How does a binder grip a surface where greasy side chains lie among charges of both signs? It has to cover the nonpolar patches without stranding a charge away from water. That is the problem a nanobody faces on our target, an NlpC/P60 domain-containing protein from Gammaproteobacteria.

The target sequence: MAHWSEKYVGLPYVEGEMDCAGLAREVQRREFGRVIDLPSERAPGLRGLHRQIEALKTTYATPTGSPQDGDGVLMVSRGALDHIGIYCDIGGEPWVLHAMRGCAQVCLHRLRDLDGLNLTVEGFYQWLEN

The starting nanobody: QVQLQESGGGLVQAGGSLRLSCAASAALSSFFIVGWYRQAPGKERAAAAAASNSGTTFAADSVKGRFTISRDNAKNTVYLQMNSLKPEDTAVYYCAAIDNDDPIRVYWGQGTQVTVSS

This is the structural model for those sequences.
Amino acid sequence: MAHWSEKYVGLPYVEGEMDCAGLAREVQRREFGRVIDLPSERAPGLRGLHRQIEALKTTYATPTGSPQDGDGVLMVSRGALDHIGIYCDIGGEPWVLHAMRGCAQVCLHRLRDLDGLNLTVEGFYQWLEN
Amino acid sequence: QVQLQESGGGLVQAGGSLRLSCAASAALSSFFIVGWYRQAPGKERAAAAAASNSGTTFAADSVKGRFTISRDNAKNTVYLQMNSLKPEDTAVYYCAAIDNDDPIRVYWGQGTQVTVSS
């Protein structure tokens, strides 16, 4: 049985268009009927992006210890918040759907495989509906 | 329905260059993103390069600095200039276009073979 995430896999990564924020907005709108107003523009530099993500996670989401399909996955690279993905429960196994620069496209990875991508999960977030 | 037709593939020696063309049956302004994907033997199809309607381009790390995507809106044609080709670039190359109004709708070409010999 096909999971809803499969339709997004392979979409090309283009910063400001189909990036982590763009993917999150489209998935929430299309699959879950939610409007989340994530900014399209990334703050410059690693420190700027980190501060931007910190501000956004309290505005649009609340932490959860029990993530469900569609919830946000916040990830850290090189000690800073870097990357947002979408939690996917596929056959009872946790996966993340994310627009990843290193893949040049939207990718689907098991959470347990993220270390091989130099990513660690900071936490899971339930989106706040506007 | 949108049709995409690739051309320009072939056999080339390592270090050589090729220019792939993708003719679209619709104006390129109808597409949010146009791009080139490739499928090497035994591997999944993966994005190589992409360009947005706003002019932002992206290239996968494996081809960055060697491959350049461009558009000719007057001819409804997307190009991939491939320089410094390596045997690992051997693949079927597919043109792809993302619908401007539905960003999960992807139109695909039939593919063109590029073979790089050592």

Residues are numbered sequentially along each chain, without an antibody numbering scheme. All the structures and binding effects here are predicted rather than measured.

So, Ile33→Phe together with Asn53→Leu in the nanobody: good idea or bad idea for binding? Bad idea; predicted binding drops sharply. Ile33, in CDR1, rests against the target's Pro12 and Val14, while Asn53, in CDR2, has no lasting contact. The mutant cannot be placed reliably on the target, and the pair alone cannot tell us which substitution is responsible.

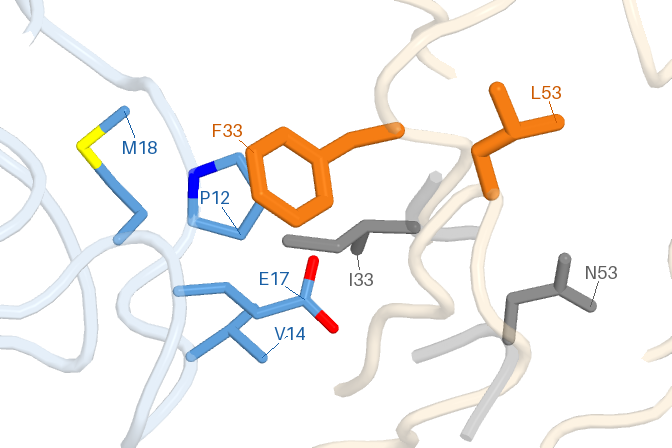
Ile33→Phe and Asn53→Leu near target Pro12, Val14, Glu17 and Met18, with old side chains gray, new ones orange and target residues blue. Dashes in these pictures mark polar contacts in a single prediction; the description keeps to bonds found in a majority of the models.

For Ile33→Phe alone, which way does binding move? Steeply downward, in the prediction, and again no dependable pose emerges. This substitution is enough to do the damage. Both side chains are hydrophobic, so shape is the likely cause: a rigid ring may not fit where isoleucine meets the target's Pro12 and Val14.

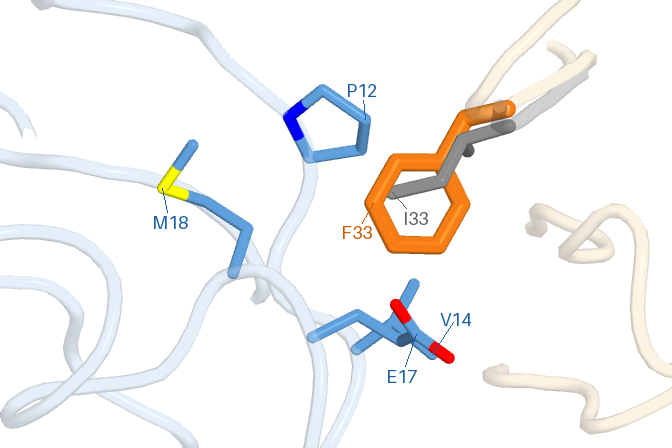
Ile33→Phe laid onto the earlier design's pose, beside target Pro12, Val14, Glu17 and Met18.

If Ala50→Ile goes into the binder, is the complex more or less stable? Much less stable, by prediction. Ala50, in CDR2, lays its methyl group against the target's Pro12, and with isoleucine there the binding mode becomes uncertain. There is probably little room for a branched chain.

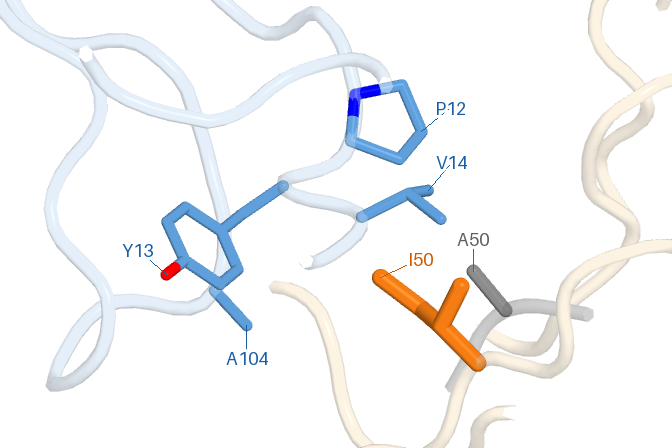
Ala50→Ile with target Pro12, Tyr13, Val14 and Ala104.

Is the Ser54→Leu mutant a poorer binder than the best design so far, still the starting one? Yes, it is predicted to be far poorer. Ser54, in CDR2, only grazes the target's Glu17, yet the mutant has no convincing pose. So slight a contact hardly explains this, though leucine may be an awkward neighbour for a carboxylate.

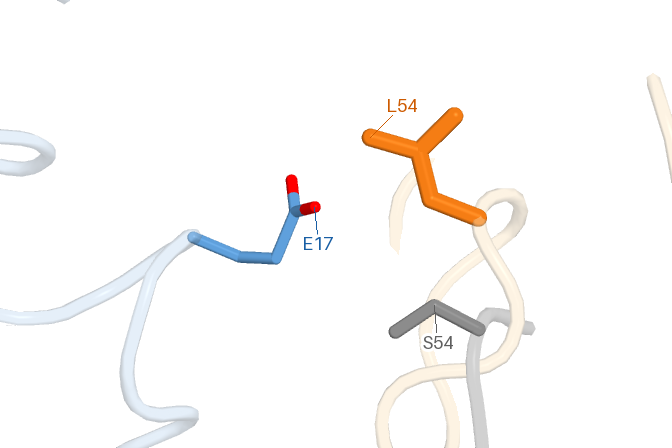
Ser54→Leu near target Glu17.

Does Ile104→Ser improve binding, or is it a liability? It is a serious predicted liability. Ile104, in CDR3, nestles against the target's Lys7, Tyr8 and Arg30, where an aromatic ring and the hydrocarbon stems of two charged residues offer nonpolar surface. Serine is presumably too short and polar to cover it, and no reliable pose remains.

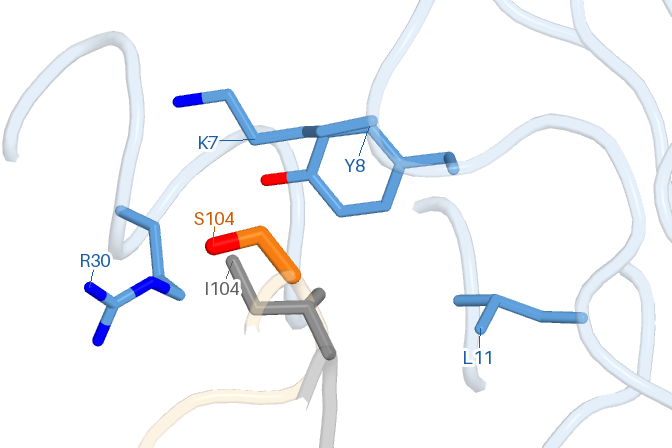
Ile104→Ser with target Lys7, Tyr8, Leu11 and Arg30.

What about Phe32→Arg, good idea or bad? Good idea; predicted affinity rises. Phe32, in CDR1, leans on the target's Glu17. Arginine should suit an acidic neighbour better, but it makes no persistent contact in this model, so that explanation is tentative. Elsewhere, the binder's framework Asp61 now touches target Gly102. We carry Arg32 forward.

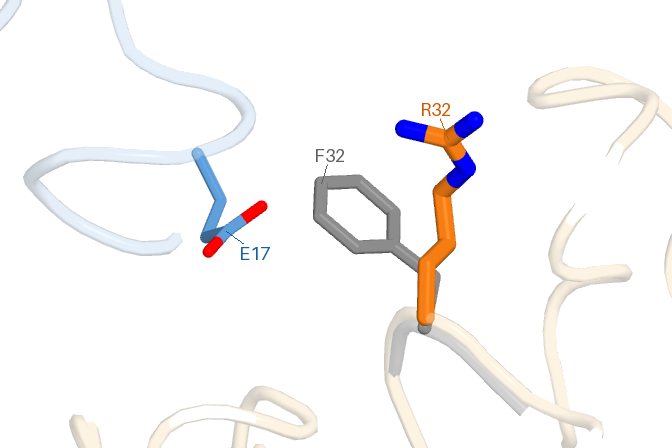
Phe32→Arg beside target Glu17.

With Pro103→Ile and Ile104→Leu added together, in which direction does binding change? Upward: computed binding improves. In CDR3, Pro103 touches only the target's Glu26, whereas Ile103 also reaches Met18. Leu104 keeps the contacts with target Lys7, Tyr8 and Arg30. Extra nonpolar burial may help, but we cannot divide the credit. Both substitutions join Arg32 in the best design so far.

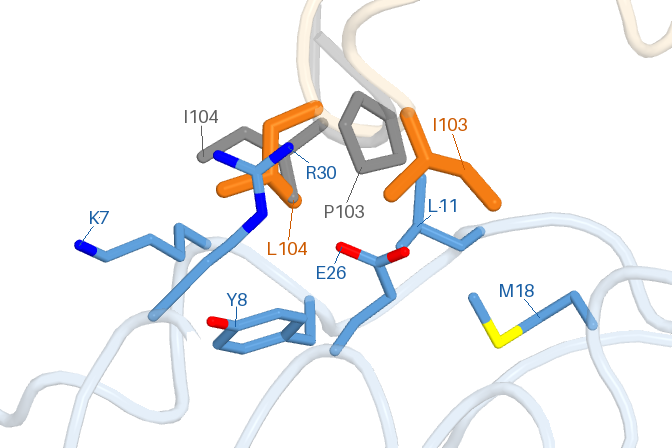
Pro103→Ile and Ile104→Leu with target Lys7, Tyr8, Met18, Glu26 and Arg30.

Would Leu104→Met make that complex more or less stable? Less stable, the prediction says. Methionine meets the same target residues, Lys7, Tyr8 and Arg30, so the contacts do not explain the loss. Perhaps its flexible, unbranched chain fills the space less snugly. Leucine stays.

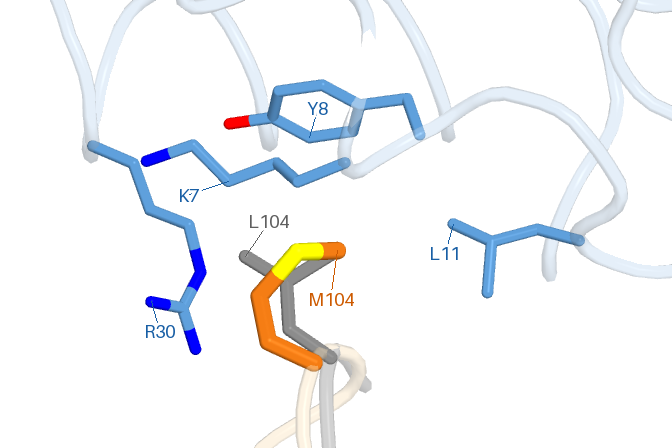
Leu104→Met with target Lys7, Tyr8, Leu11 and Arg30.

Is a mutant with Phe58→Trp and Ile103→Tyr a poorer binder than the best design so far? Yes, far poorer, as modelled. In CDR2, Trp58 keeps phenylalanine's contacts with target Tyr13, Arg101 and Ala104. Tyr103 still touches target Met18 and Glu26, and adds hydrogen bonds to the side chain and backbone of Glu17. But the binder's Asp102 now sits near the like-charged target Glu26, and its Asp61 loses target Gly102. The larger rings may shift the fit, though neither can be blamed alone. New hydrogen bonds do not guarantee a gain.

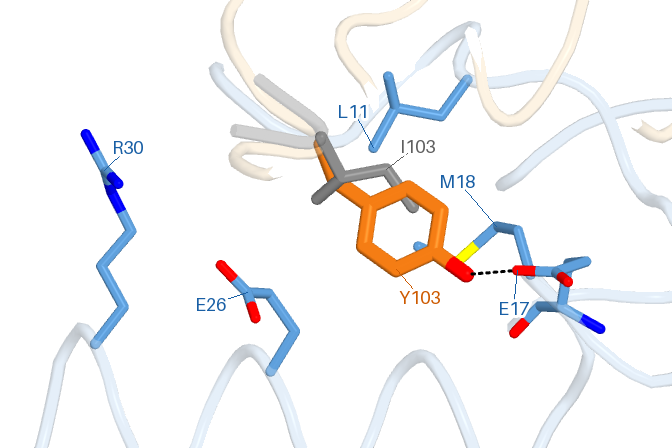
Ile103→Tyr with target Glu17, Met18, Glu26 and Arg30.

Do Ser52→Glu and Leu104→Ile help, or are they a liability? Together they are a large predicted liability, leaving the pose unresolved. Ser52, in CDR2, lies against the target's Glu17 in the starting complex, so glutamate could bring two negative charges together. Isoleucine at binder position 104 has already proved compatible with the target's Lys7, Tyr8 and Arg30. That makes Glu52 the likelier cause, although it is not tested alone.

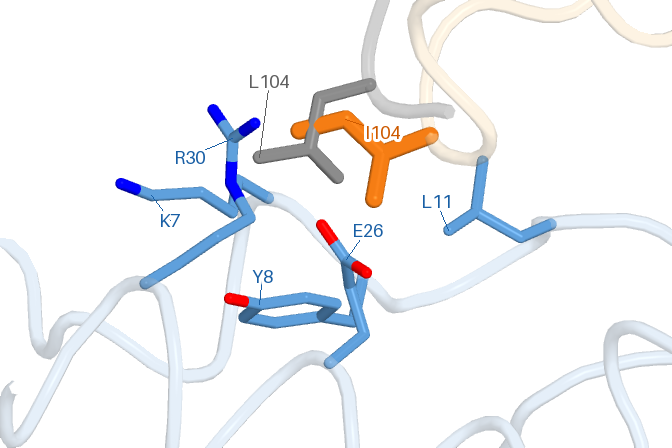
Leu104→Ile with target Lys7, Tyr8, Glu26 and Arg30.

And Ser52→Trp, good idea or bad? Bad idea; expected binding falls a long way, with no trustworthy pose. Tryptophan carries no charge to repel the target's Glu17. What it shares with glutamate is being larger than serine, so this position may simply be cramped.

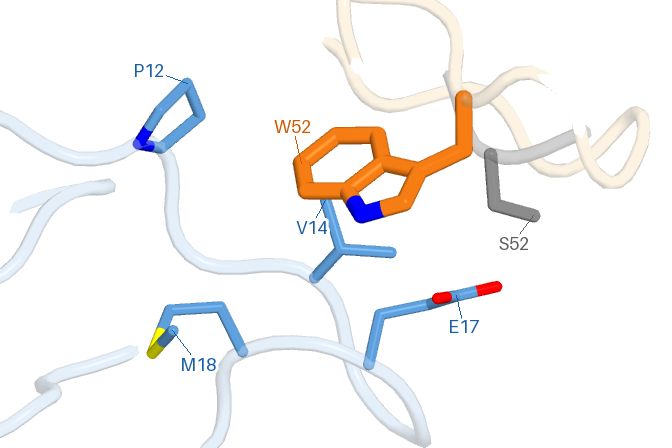
Ser52→Trp with target Pro12, Val14, Glu17 and Met18.

For Leu104→Trp, which way does binding go? Far downward, by prediction. Leucine's fit against target Lys7, Tyr8 and Arg30 gives way to an uncertain binding mode. The indole is probably too bulky for a spot that seems to need a medium-sized hydrophobe.

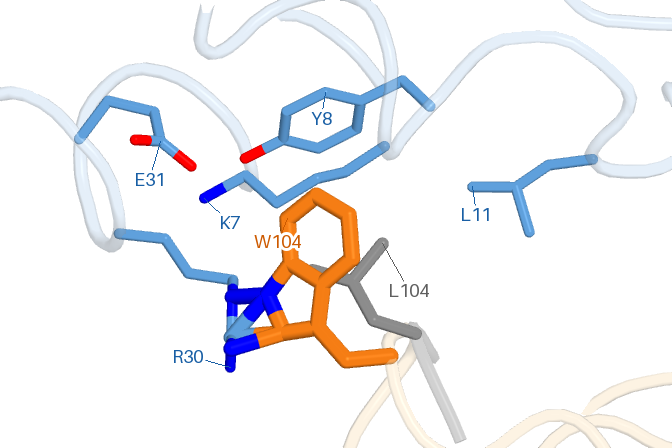
Leu104→Trp with target Lys7, Tyr8, Arg30 and Glu31.

If Arg32→Asn and Ile98→Val go in, is the complex more or less stable? Much less stable, as computed. In the best design so far, Arg32 does form a salt bridge with target Glu17, and asparagine offers only a neutral hydrogen bond. In CDR3, the shorter Val98 still touches target Pro12, as isoleucine does. The binder's Ile33 also loses contact with target Glu17, while its Tyr37 gains packing on target Gly10. Losing the charge pair plausibly hurts, but the trimmed side chain may contribute too.

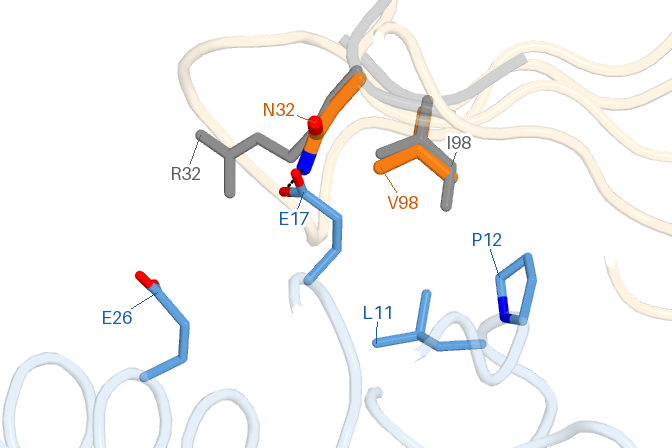
Arg32→Asn and Ile98→Val with target Leu11, Pro12, Glu17 and Glu26.

Is the mutant with Ile33→Val and Leu104→Val a poorer binder? Yes, predicted to be much poorer. Val33 keeps the target's Pro12 and Val14 but no longer reaches Glu17. Val104 still meets target Lys7, Tyr8 and Arg30. Each side chain loses a carbon, which probably loosens the packing, though we cannot separate their effects.

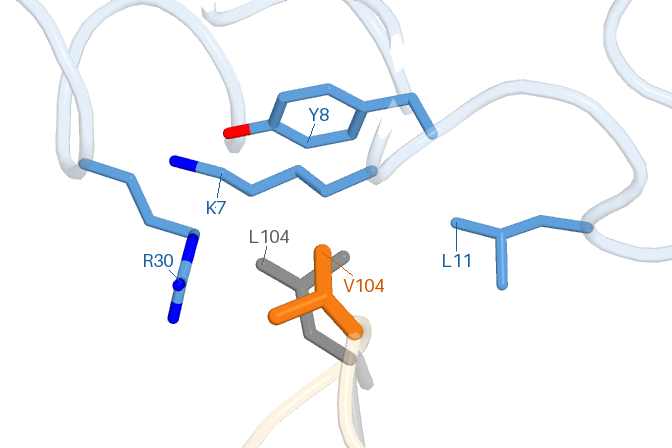
Leu104→Val with target Lys7, Tyr8, Leu11 and Arg30.

Does Phe58→Asp improve binding, or is it a liability? It improves predicted binding. Phenylalanine lies against the target's Tyr13, Arg101 and Ala104. Aspartate gives up Ala104 but keeps Tyr13, touches Val14, hydrogen-bonds to the backbone of Glu15 and forms a salt bridge with Arg101. These polar partnerships appear to outweigh both the lost ring and the binder's Lys64 coming near the like-charged Arg101. We keep Asp58.

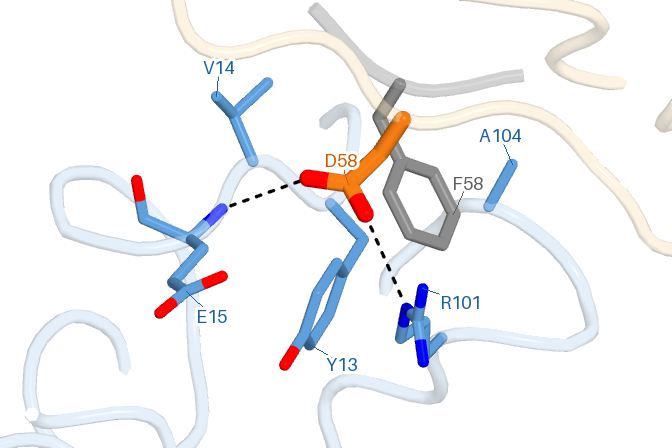
Phe58→Asp with target Tyr13, Val14, Glu15, Arg101 and Ala104.

The best design overall therefore carries Phe32→Arg, Phe58→Asp, Pro103→Ile and Ile104→Leu. It is predicted to bind far better than the starting nanobody, and its interface is modelled with confidence.

Its sequence: QVQLQESGGGLVQAGGSLRLSCAASAALSSFRIVGWYRQAPGKERAAAAAASNSGTTDAADSVKGRFTISRDNAKNTVYLQMNSLKPEDTAVYYCAAIDNDDILRVYWGQGTQVTVSS

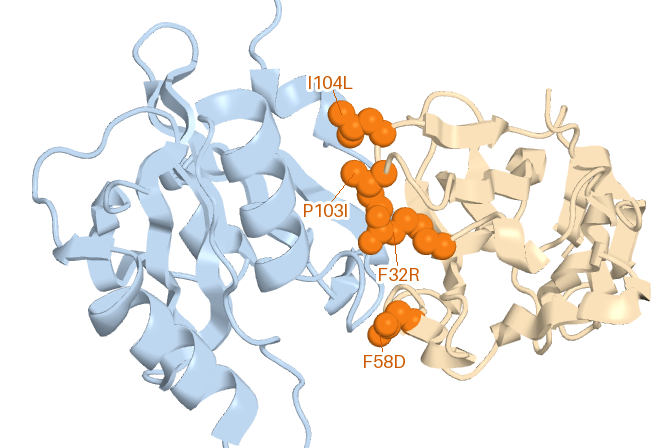
The whole final complex, with the target pale blue, the binder pale orange and side chains that differ from the start as orange spheres.

What, then, does this target want? The predictions favor closely fitted aliphatic side chains on its nonpolar patches: binder Ile33 and Ile98 around target Pro12, Ile103 against Met18 and Glu26, and Leu104 against Lys7, Tyr8 and Arg30. They also favor opposite charges, with binder Arg32 facing target Glu17 and Asp58 facing Arg101. The binder's Asp102 salt bridge to target Arg30, and its framework hydrogen bonds from Tyr37 to target Gly10 and Ala47 to target Gln105, are present in both the starting and final designs, though never tested by substitution.

On the binder, the predictions favor keeping positions 50, 52 and 54 small, and avoiding a ring at 33 or a tiny, very bulky or floppy side chain at 104. Here, matching size and charge seems to matter more than adding hydrophobic bulk.